# Side-chain swaps in a minibinder against a Chitinophaga MerR family regulator

The target was a MerR family transcriptional regulator from Chitinophaga.

Target sequence: MKMNNVQRNHMPNSYKVTAHTIKELADLYGVSRAIIKTWLKPFEVEIGPRQGYYYTVAQITIIYSKIGPPPM

Starting binder sequence: EEEEDFEDLSEEEILRLLRELAPYLRRQIRRTSDPAMREGARKLLAIALKLIRGDLEAVSIEDLERIKEEAKREGFPRYVIMASQLMAFAKKLR

Folding the sequences together gives this model.
């Protein structure tokens, strides 16, 4: 079964947890950058500030735990 | 950059975000094999469309609270977030 719509606290093993910019996250989730920012806002203290334009591997791990991994 | 809460968003910005959420929800409806996920997306989309149309009196905060609770039970974190967002947008647009 392909990992379509794996929002149910399911971490698909096909994802490497890598650093990402906001634009890359938006592309992965299929939404605008503005939408990604609104989804991350409730968790911004826990996620912490970006390193330049990207979130580190550690920050991306937190993001996926809070909003679920992106669809394949 | 804004403070990242919804009190700083203009009505134009809220409507833009709603119009960007709608296609995401439509894709969820079309592509998911999970009936609970599909139904949650349908409910959120219906509310988003009411807000886009300006049909503010047809938007029920009680319905959004039920959608949010169901999303928590089902493990749909993006739907939990979106239900809260739609509640905040509805209050701001009124």
């Amino acid at each position: 079964m392909k990992m379509n719509n794996v929002q149910r606290n399911h971490m698909p093993n096909s994802y490497k947890v890598t650093a990402h910019t906001i634009k890359e996250l938006a592309d992965l989730y299929g939404v605008s950058r503005a939408i990604i920012k609104t989804w991350l806002k409730p968790f911004e203290v826990e996620i912490g500030p970006r390193q330049g334009y990207y979130y580190t591997v550690a920050q991306i791990t937190i993001i996926y735990s809070k909003i679920g991994p992106p669809p394949m | 950059e804004e403070e990242e809460d919804f009190e700083d968003l203009s009505e134009e910005e809220i409507l833009r975000l709603l119009r960007e959420l709608a296609p995401y929800l439509r894709r969820q409806i079309r592509r998911t094999s999970d009936p609970a996920m599909r139904e949650g997306a349908r409910k959120l989309l219906a509310i988003a469309l009411k807000l886009i149309r300006g049909d503010l009196e047809a938007v029920s905060i009680e319905d959004l609270e039920r959608i949010k609770e169901e999303a928590k039970r089902e493990g749909f974190p993006r739907y939990v977030i979106m239900a809260s967002q739609l509640m905040a947008f509805a209050k701001k647009l009124r």

Every structure and effect described here was computed by structure prediction, and none was measured.

1. Mutant: E3D+M82Y; predicted classification: strongly affinity-reducing. In the starting design, which served as the first parent, binder E3 made a backbone hydrogen bond to target K41, and M82, in the binder's fifth helix, lay against target W39. The mutant could not be placed reliably on the target. A rigid tyrosine may have fitted poorly where a flexible methionine had been, but the two swaps came together and neither could be blamed alone. The parent was kept.

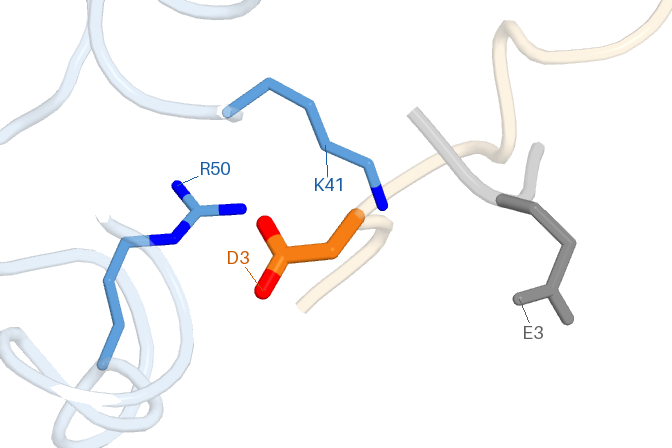
E3D laid onto the parent's pose near target K41 and R50, with the old side chain gray, the new one orange and target residues blue. In every panel, a dashed line is a polar contact in that particular model; the text follows the consensus of the predictions, so the two can differ.

2. With E4R+S33T+F76I, the binder was predicted to bind the target much worse. Binder positions 4 and 33 made no lasting contact before or after. F76, in the loop preceding the fifth helix, had rested against target Q7 and R8, and isoleucine kept neither contact. A flat ring can cover the long side chains of glutamine and arginine, so its loss was a plausible cause, though not an isolated one. All three swaps were dropped.

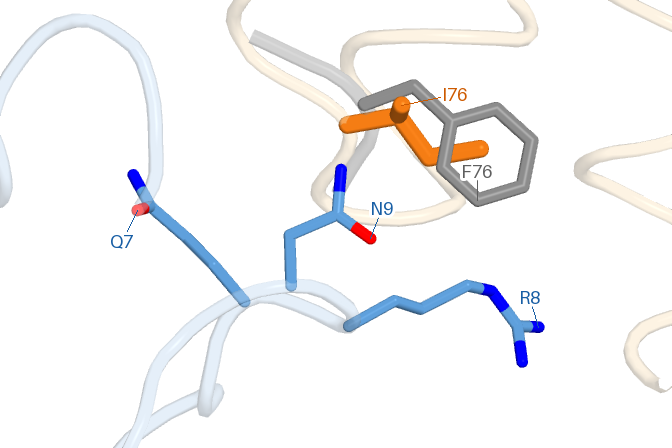
F76I beside target Q7, R8 and N9.

3. The D5L+M37K+K91V mutant was set against the parent, and its predicted binding was far inferior. Binder D5 had only grazed target K41, M37 in the third helix had leaned on target Q7, and K91 had no stable partner. No trustworthy complex emerged. Lysine at 37 may have brought an unwelcome positive charge near target R8, but that was only one possibility among three swaps. The parent stood.

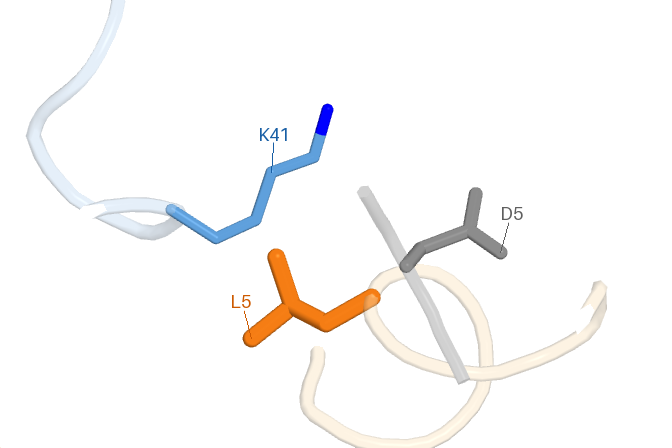
D5L laid onto the parent's pose, with target K41.

4. Mutant: F6Y+Q85I; predicted classification: affinity-enhancing. Binder F6, in the first helix, had touched target T38. Tyrosine kept that contact, added a hydrogen bond to the T38 backbone and also reached target K41. In the fifth helix, Q85 had hydrogen-bonded to both the side chain and backbone of T38, whereas isoleucine made a nonpolar contact with it. The binder also settled into a different position. One reading was that tyrosine took over a polar role while isoleucine covered the threonine's methyl group, although their separate contributions were unknown. This mutant became the parent.

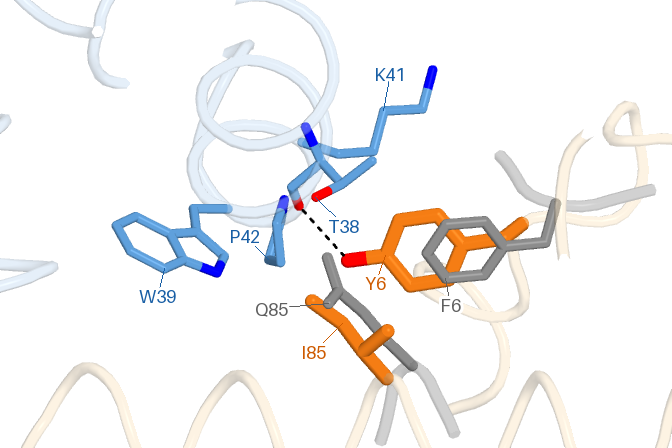
F6Y and Q85I with target T38, W39, K41 and P42.

5. When Y24W was made, the binder was predicted to bind worse. Y24, in the binder's second helix, sat against target V31 and W39, and tryptophan touched the same pair. Elsewhere, binder D5 gained a contact with target P42, while binder L17 lost its contact with target T38. The larger ring may have nudged the binder out of its best fit without finding any new partner of its own. Tyrosine was retained.

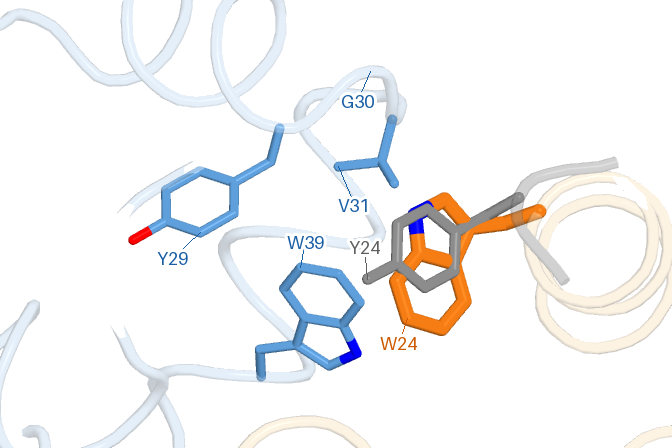
Y24W with target Y29, G30, V31 and W39.

6. Compared with the parent, E20H+R78N was far inferior in predicted binding. Binder E20 had hydrogen-bonded to target S32 and lain against target I35. Binder R78 had done two jobs, resting against target Y29, W39 and I67 while hydrogen-bonding to the backbone of target I67, G68 and P69. The mutant had no dependable docked structure. Asparagine was probably too short to replace arginine across that whole site, though the histidine could also have contributed. Neither swap was kept.

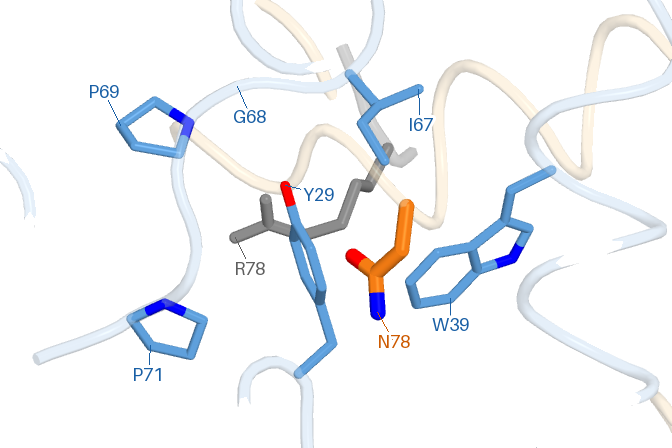
R78N with target Y29, W39, I67, G68, P69 and P71.

7. Mutant: Y6Q+Y24V; predicted classification: strongly affinity-reducing. This removed two of the binder's interface rings at once, Y6 from target T38 and K41, and Y24 from target V31 and W39. The prediction did not settle on a credible binding arrangement. Glutamine can form hydrogen bonds but lacks a broad aromatic face, and valine is nonpolar but short, so either could have left target surface uncovered. The parent was unchanged.

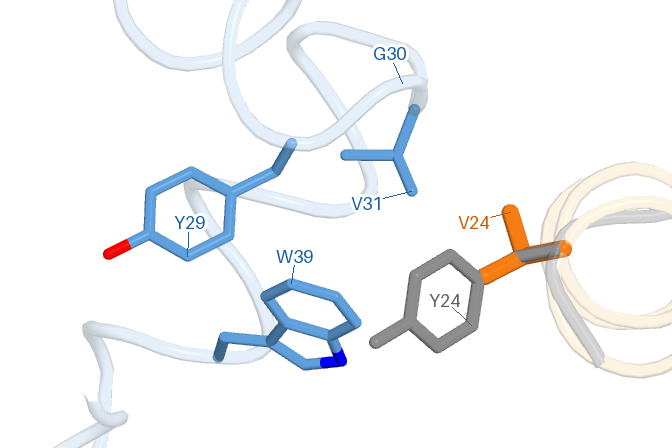
Y24V laid onto the parent's pose, with target Y29, G30, V31 and W39.

8. With Y6T+R78I, binding was predicted to be much worse. Threonine at binder position 6 kept none of the tyrosine's contacts. Isoleucine at 78 still touched target Y29, W39 and I67, but it had no polar tip for the backbone hydrogen bonds to target I67, G68 and P69. The binder moved, and its L17 came away from target T38. The result suggested that nonpolar contact at 78 might not suffice, although the simultaneous loss of Y6 prevented a firm conclusion. Both swaps were discarded.

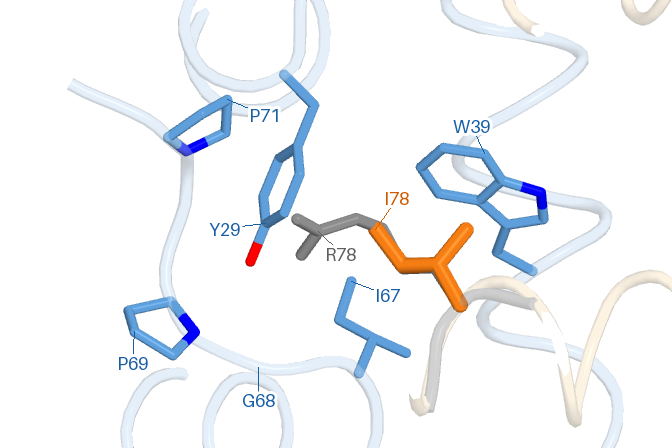
R78I with target Y29, W39, I67, G68, P69 and P71.

9. The Y24F mutant was set against the parent, and its predicted binding was far inferior. Phenylalanine still met target V31 and W39, and the only other difference in contacts was that binder D5 now lay against target K41. The contacts did not explain so large a drop. Because the swap removed just a hydroxyl, that group seemed to matter, even though no hydrogen bond from it to the target had been seen. Having outperformed both other aromatic residues, tyrosine stayed.

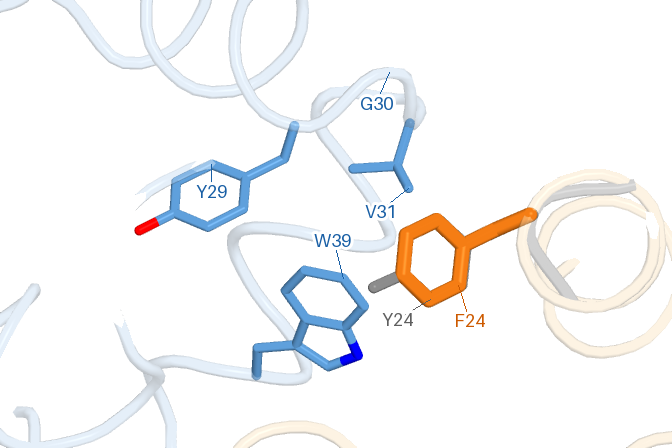
Y24F with target Y29, G30, V31 and W39.

10. Mutant: I81F; predicted classification: strongly affinity-reducing. Binder I81, in the fifth helix, nestled against a hydrophobic patch formed by target W39, F43 and I67. With phenylalanine there, no convincing complex was obtained. Since both side chains are nonpolar, the likely difficulty was size or shape: the patch may have had too little room for a rigid ring. The swap was not carried forward.

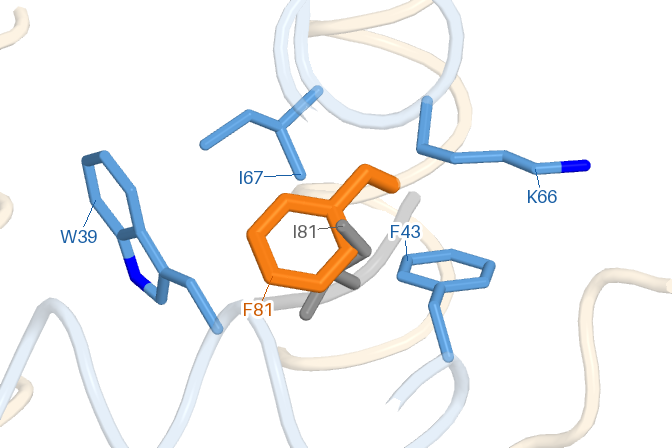
I81F with target W39, F43, K66 and I67.

11. When L9Y was made, the binder was predicted to bind better. L9, in the loop after the binder's first helix, had no consistent contact with the target. Tyrosine hydrogen-bonded to target T38 and lay against target K41. As the binder repositioned, its D5 and Y6 gained contacts with target P42 and its I85 with target W39, while its L17 lost target T38. The longer, hydroxyl-tipped side chain apparently bridged a gap that leucine could not, recruiting a new position to the interface. This mutant became the parent.

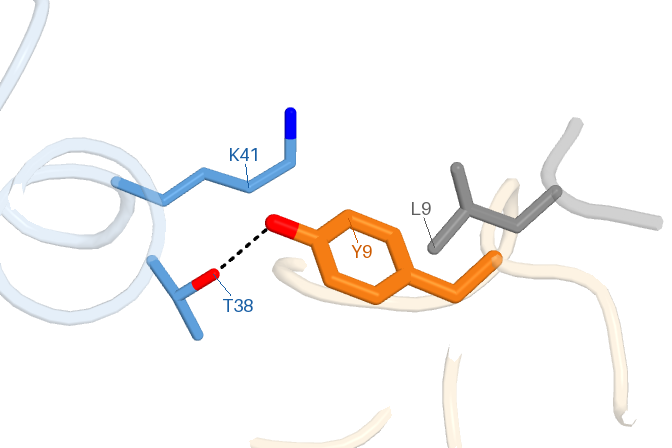
L9Y with target T38 and K41.

12. Against this new parent, D5L+I52V+I81V was superior in predicted binding. Leucine at binder position 5 touched target P42 as aspartate had, perhaps offering a better nonpolar match for the proline ring. Position 52 stayed out of the interface. Valine at 81 kept target W39 and F43 but no longer reached target I67. Binder E74 gained a backbone hydrogen bond to target R8, and binder Y6 lost target P42. No single swap could be credited, but the result fitted a preference for a compact residue at 81. It also showed that D5L, seen in mutant 3, could be tolerated in another setting. All three swaps were carried forward.

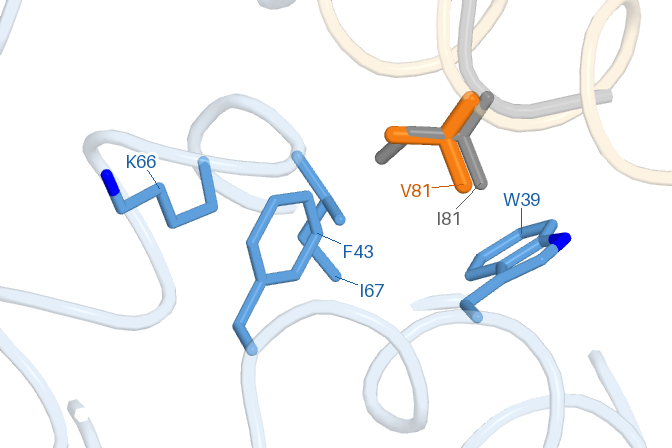
I81V with target W39, F43, K66 and I67.

13. Mutant: A46E+I61F; predicted classification: roughly affinity-neutral. These positions lay in the binder's third and fourth helices, and neither engaged the target before or after the swap. Adding a charge and a ring away from the interface seemed to make little difference, so the parent was kept.

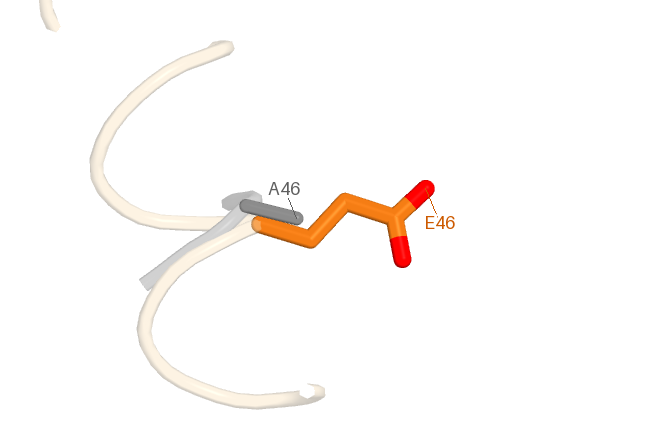
A46E, with no target residue near enough to be drawn.

14. With I29V+I61F+K68R, the binder was predicted to bind about equally well. None of these binder positions, in the second and fourth helices, held a contact with the target in either form. Binder E74 lost both its salt bridge and its backbone hydrogen bond to target R8 with little apparent cost, which suggested that this pairing was not essential. The swaps were not adopted.

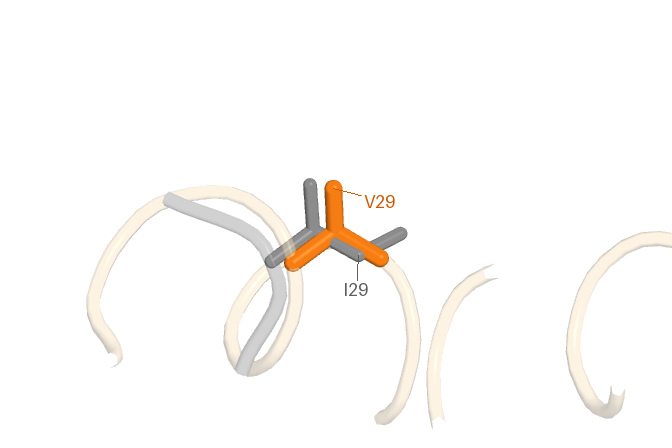
I29V, with no target residue within drawing range.

15. The I67V mutant was set against the parent, and its predicted binding was nearly indistinguishable. This I67 was the binder's own, in the fourth helix, and like the valine replacing it, it was clear of the target. Binder D34 and E74 both lost their salt bridges to target R8, and the E74 backbone hydrogen bond went too. These charge pairs therefore appeared to contribute little, perhaps because water competes well for such groups. The parent remained.

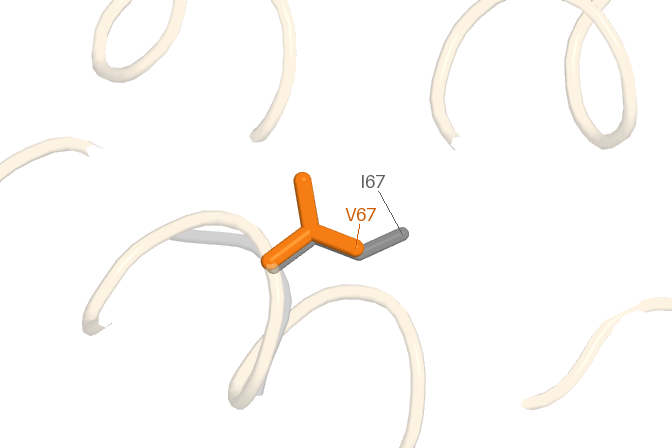
Binder I67V, with no target residue close enough to appear.

16. Mutant: M82R; predicted classification: strongly affinity-reducing. Arginine at binder position 82 still touched target W39, as methionine had. Binder R78 gained a contact with target G68, but binder L21 lost target I35, binder F76 no longer rested against target R8, and binder E74 lost its backbone hydrogen bond to R8. A bulky charged group in this largely nonpolar region may have disturbed the fit on both sides. Mutant 1, with tyrosine here, had also fared badly, though alongside another swap. Methionine was retained.

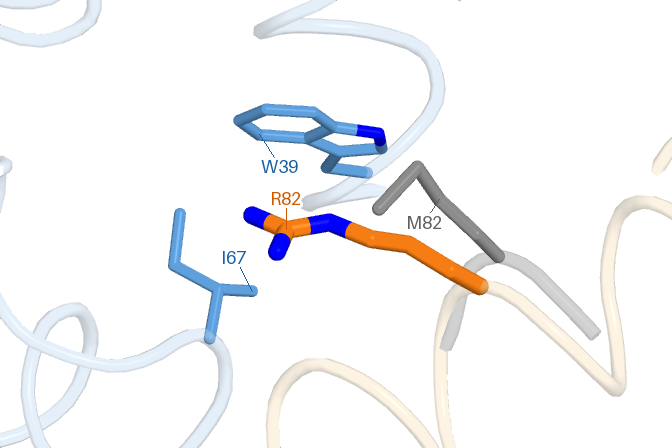
M82R with target W39 and I67.

The best design overall was mutant 12, which carried D5L+F6Y+L9Y+I52V+I81V+Q85I relative to the start. It was predicted to bind far better than the starting design, and its interface was modelled with confidence.

Final binder sequence: EEEELYEDYSEEEILRLLRELAPYLRRQIRRTSDPAMREGARKLLAIALKLVRGDLEAVSIEDLERIKEEAKREGFPRYVVMASILMAFAKKLR

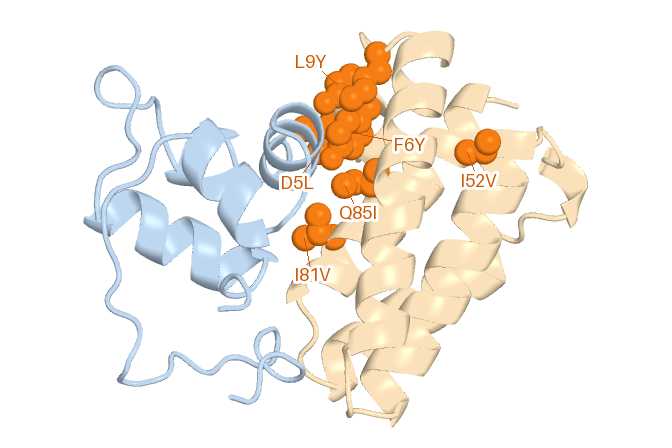
The final complex, with the target pale blue, the binder pale orange and the side chains that differ from the start as orange spheres.

The predictions favored a close, mostly nonpolar fit around target W39, supplied by binder Y24, V81, M82 and I85. Position 24 did best with tyrosine specifically, position 81 suited a small branched aliphatic residue, and position 82 did best with flexible, uncharged methionine. Around target T38, K41 and P42, the favored design offered tyrosines at binder positions 6 and 9, combining ring contacts with hydrogen bonds to T38, with leucine at 5 beside the proline.

The predictions also favored keeping binder R78, which both lay against target Y29, W39 and I67 and bonded to the target backbone from I67 to P69, and binder F76 against target Q7 and R8, although both were replaced only alongside other swaps. Binder L17, E20 and L21 covered target I35 in the final model, but were never tested singly.

The changes to avoid, on these predictions, were a large ring at binder position 81, arginine at 82, substitutes for tyrosine at 24, and probably shorter side chains at 6, 76 or 78. Salt bridges to target R8 appeared dispensable, and mutants confined to positions outside the interface brought no clear predicted gain.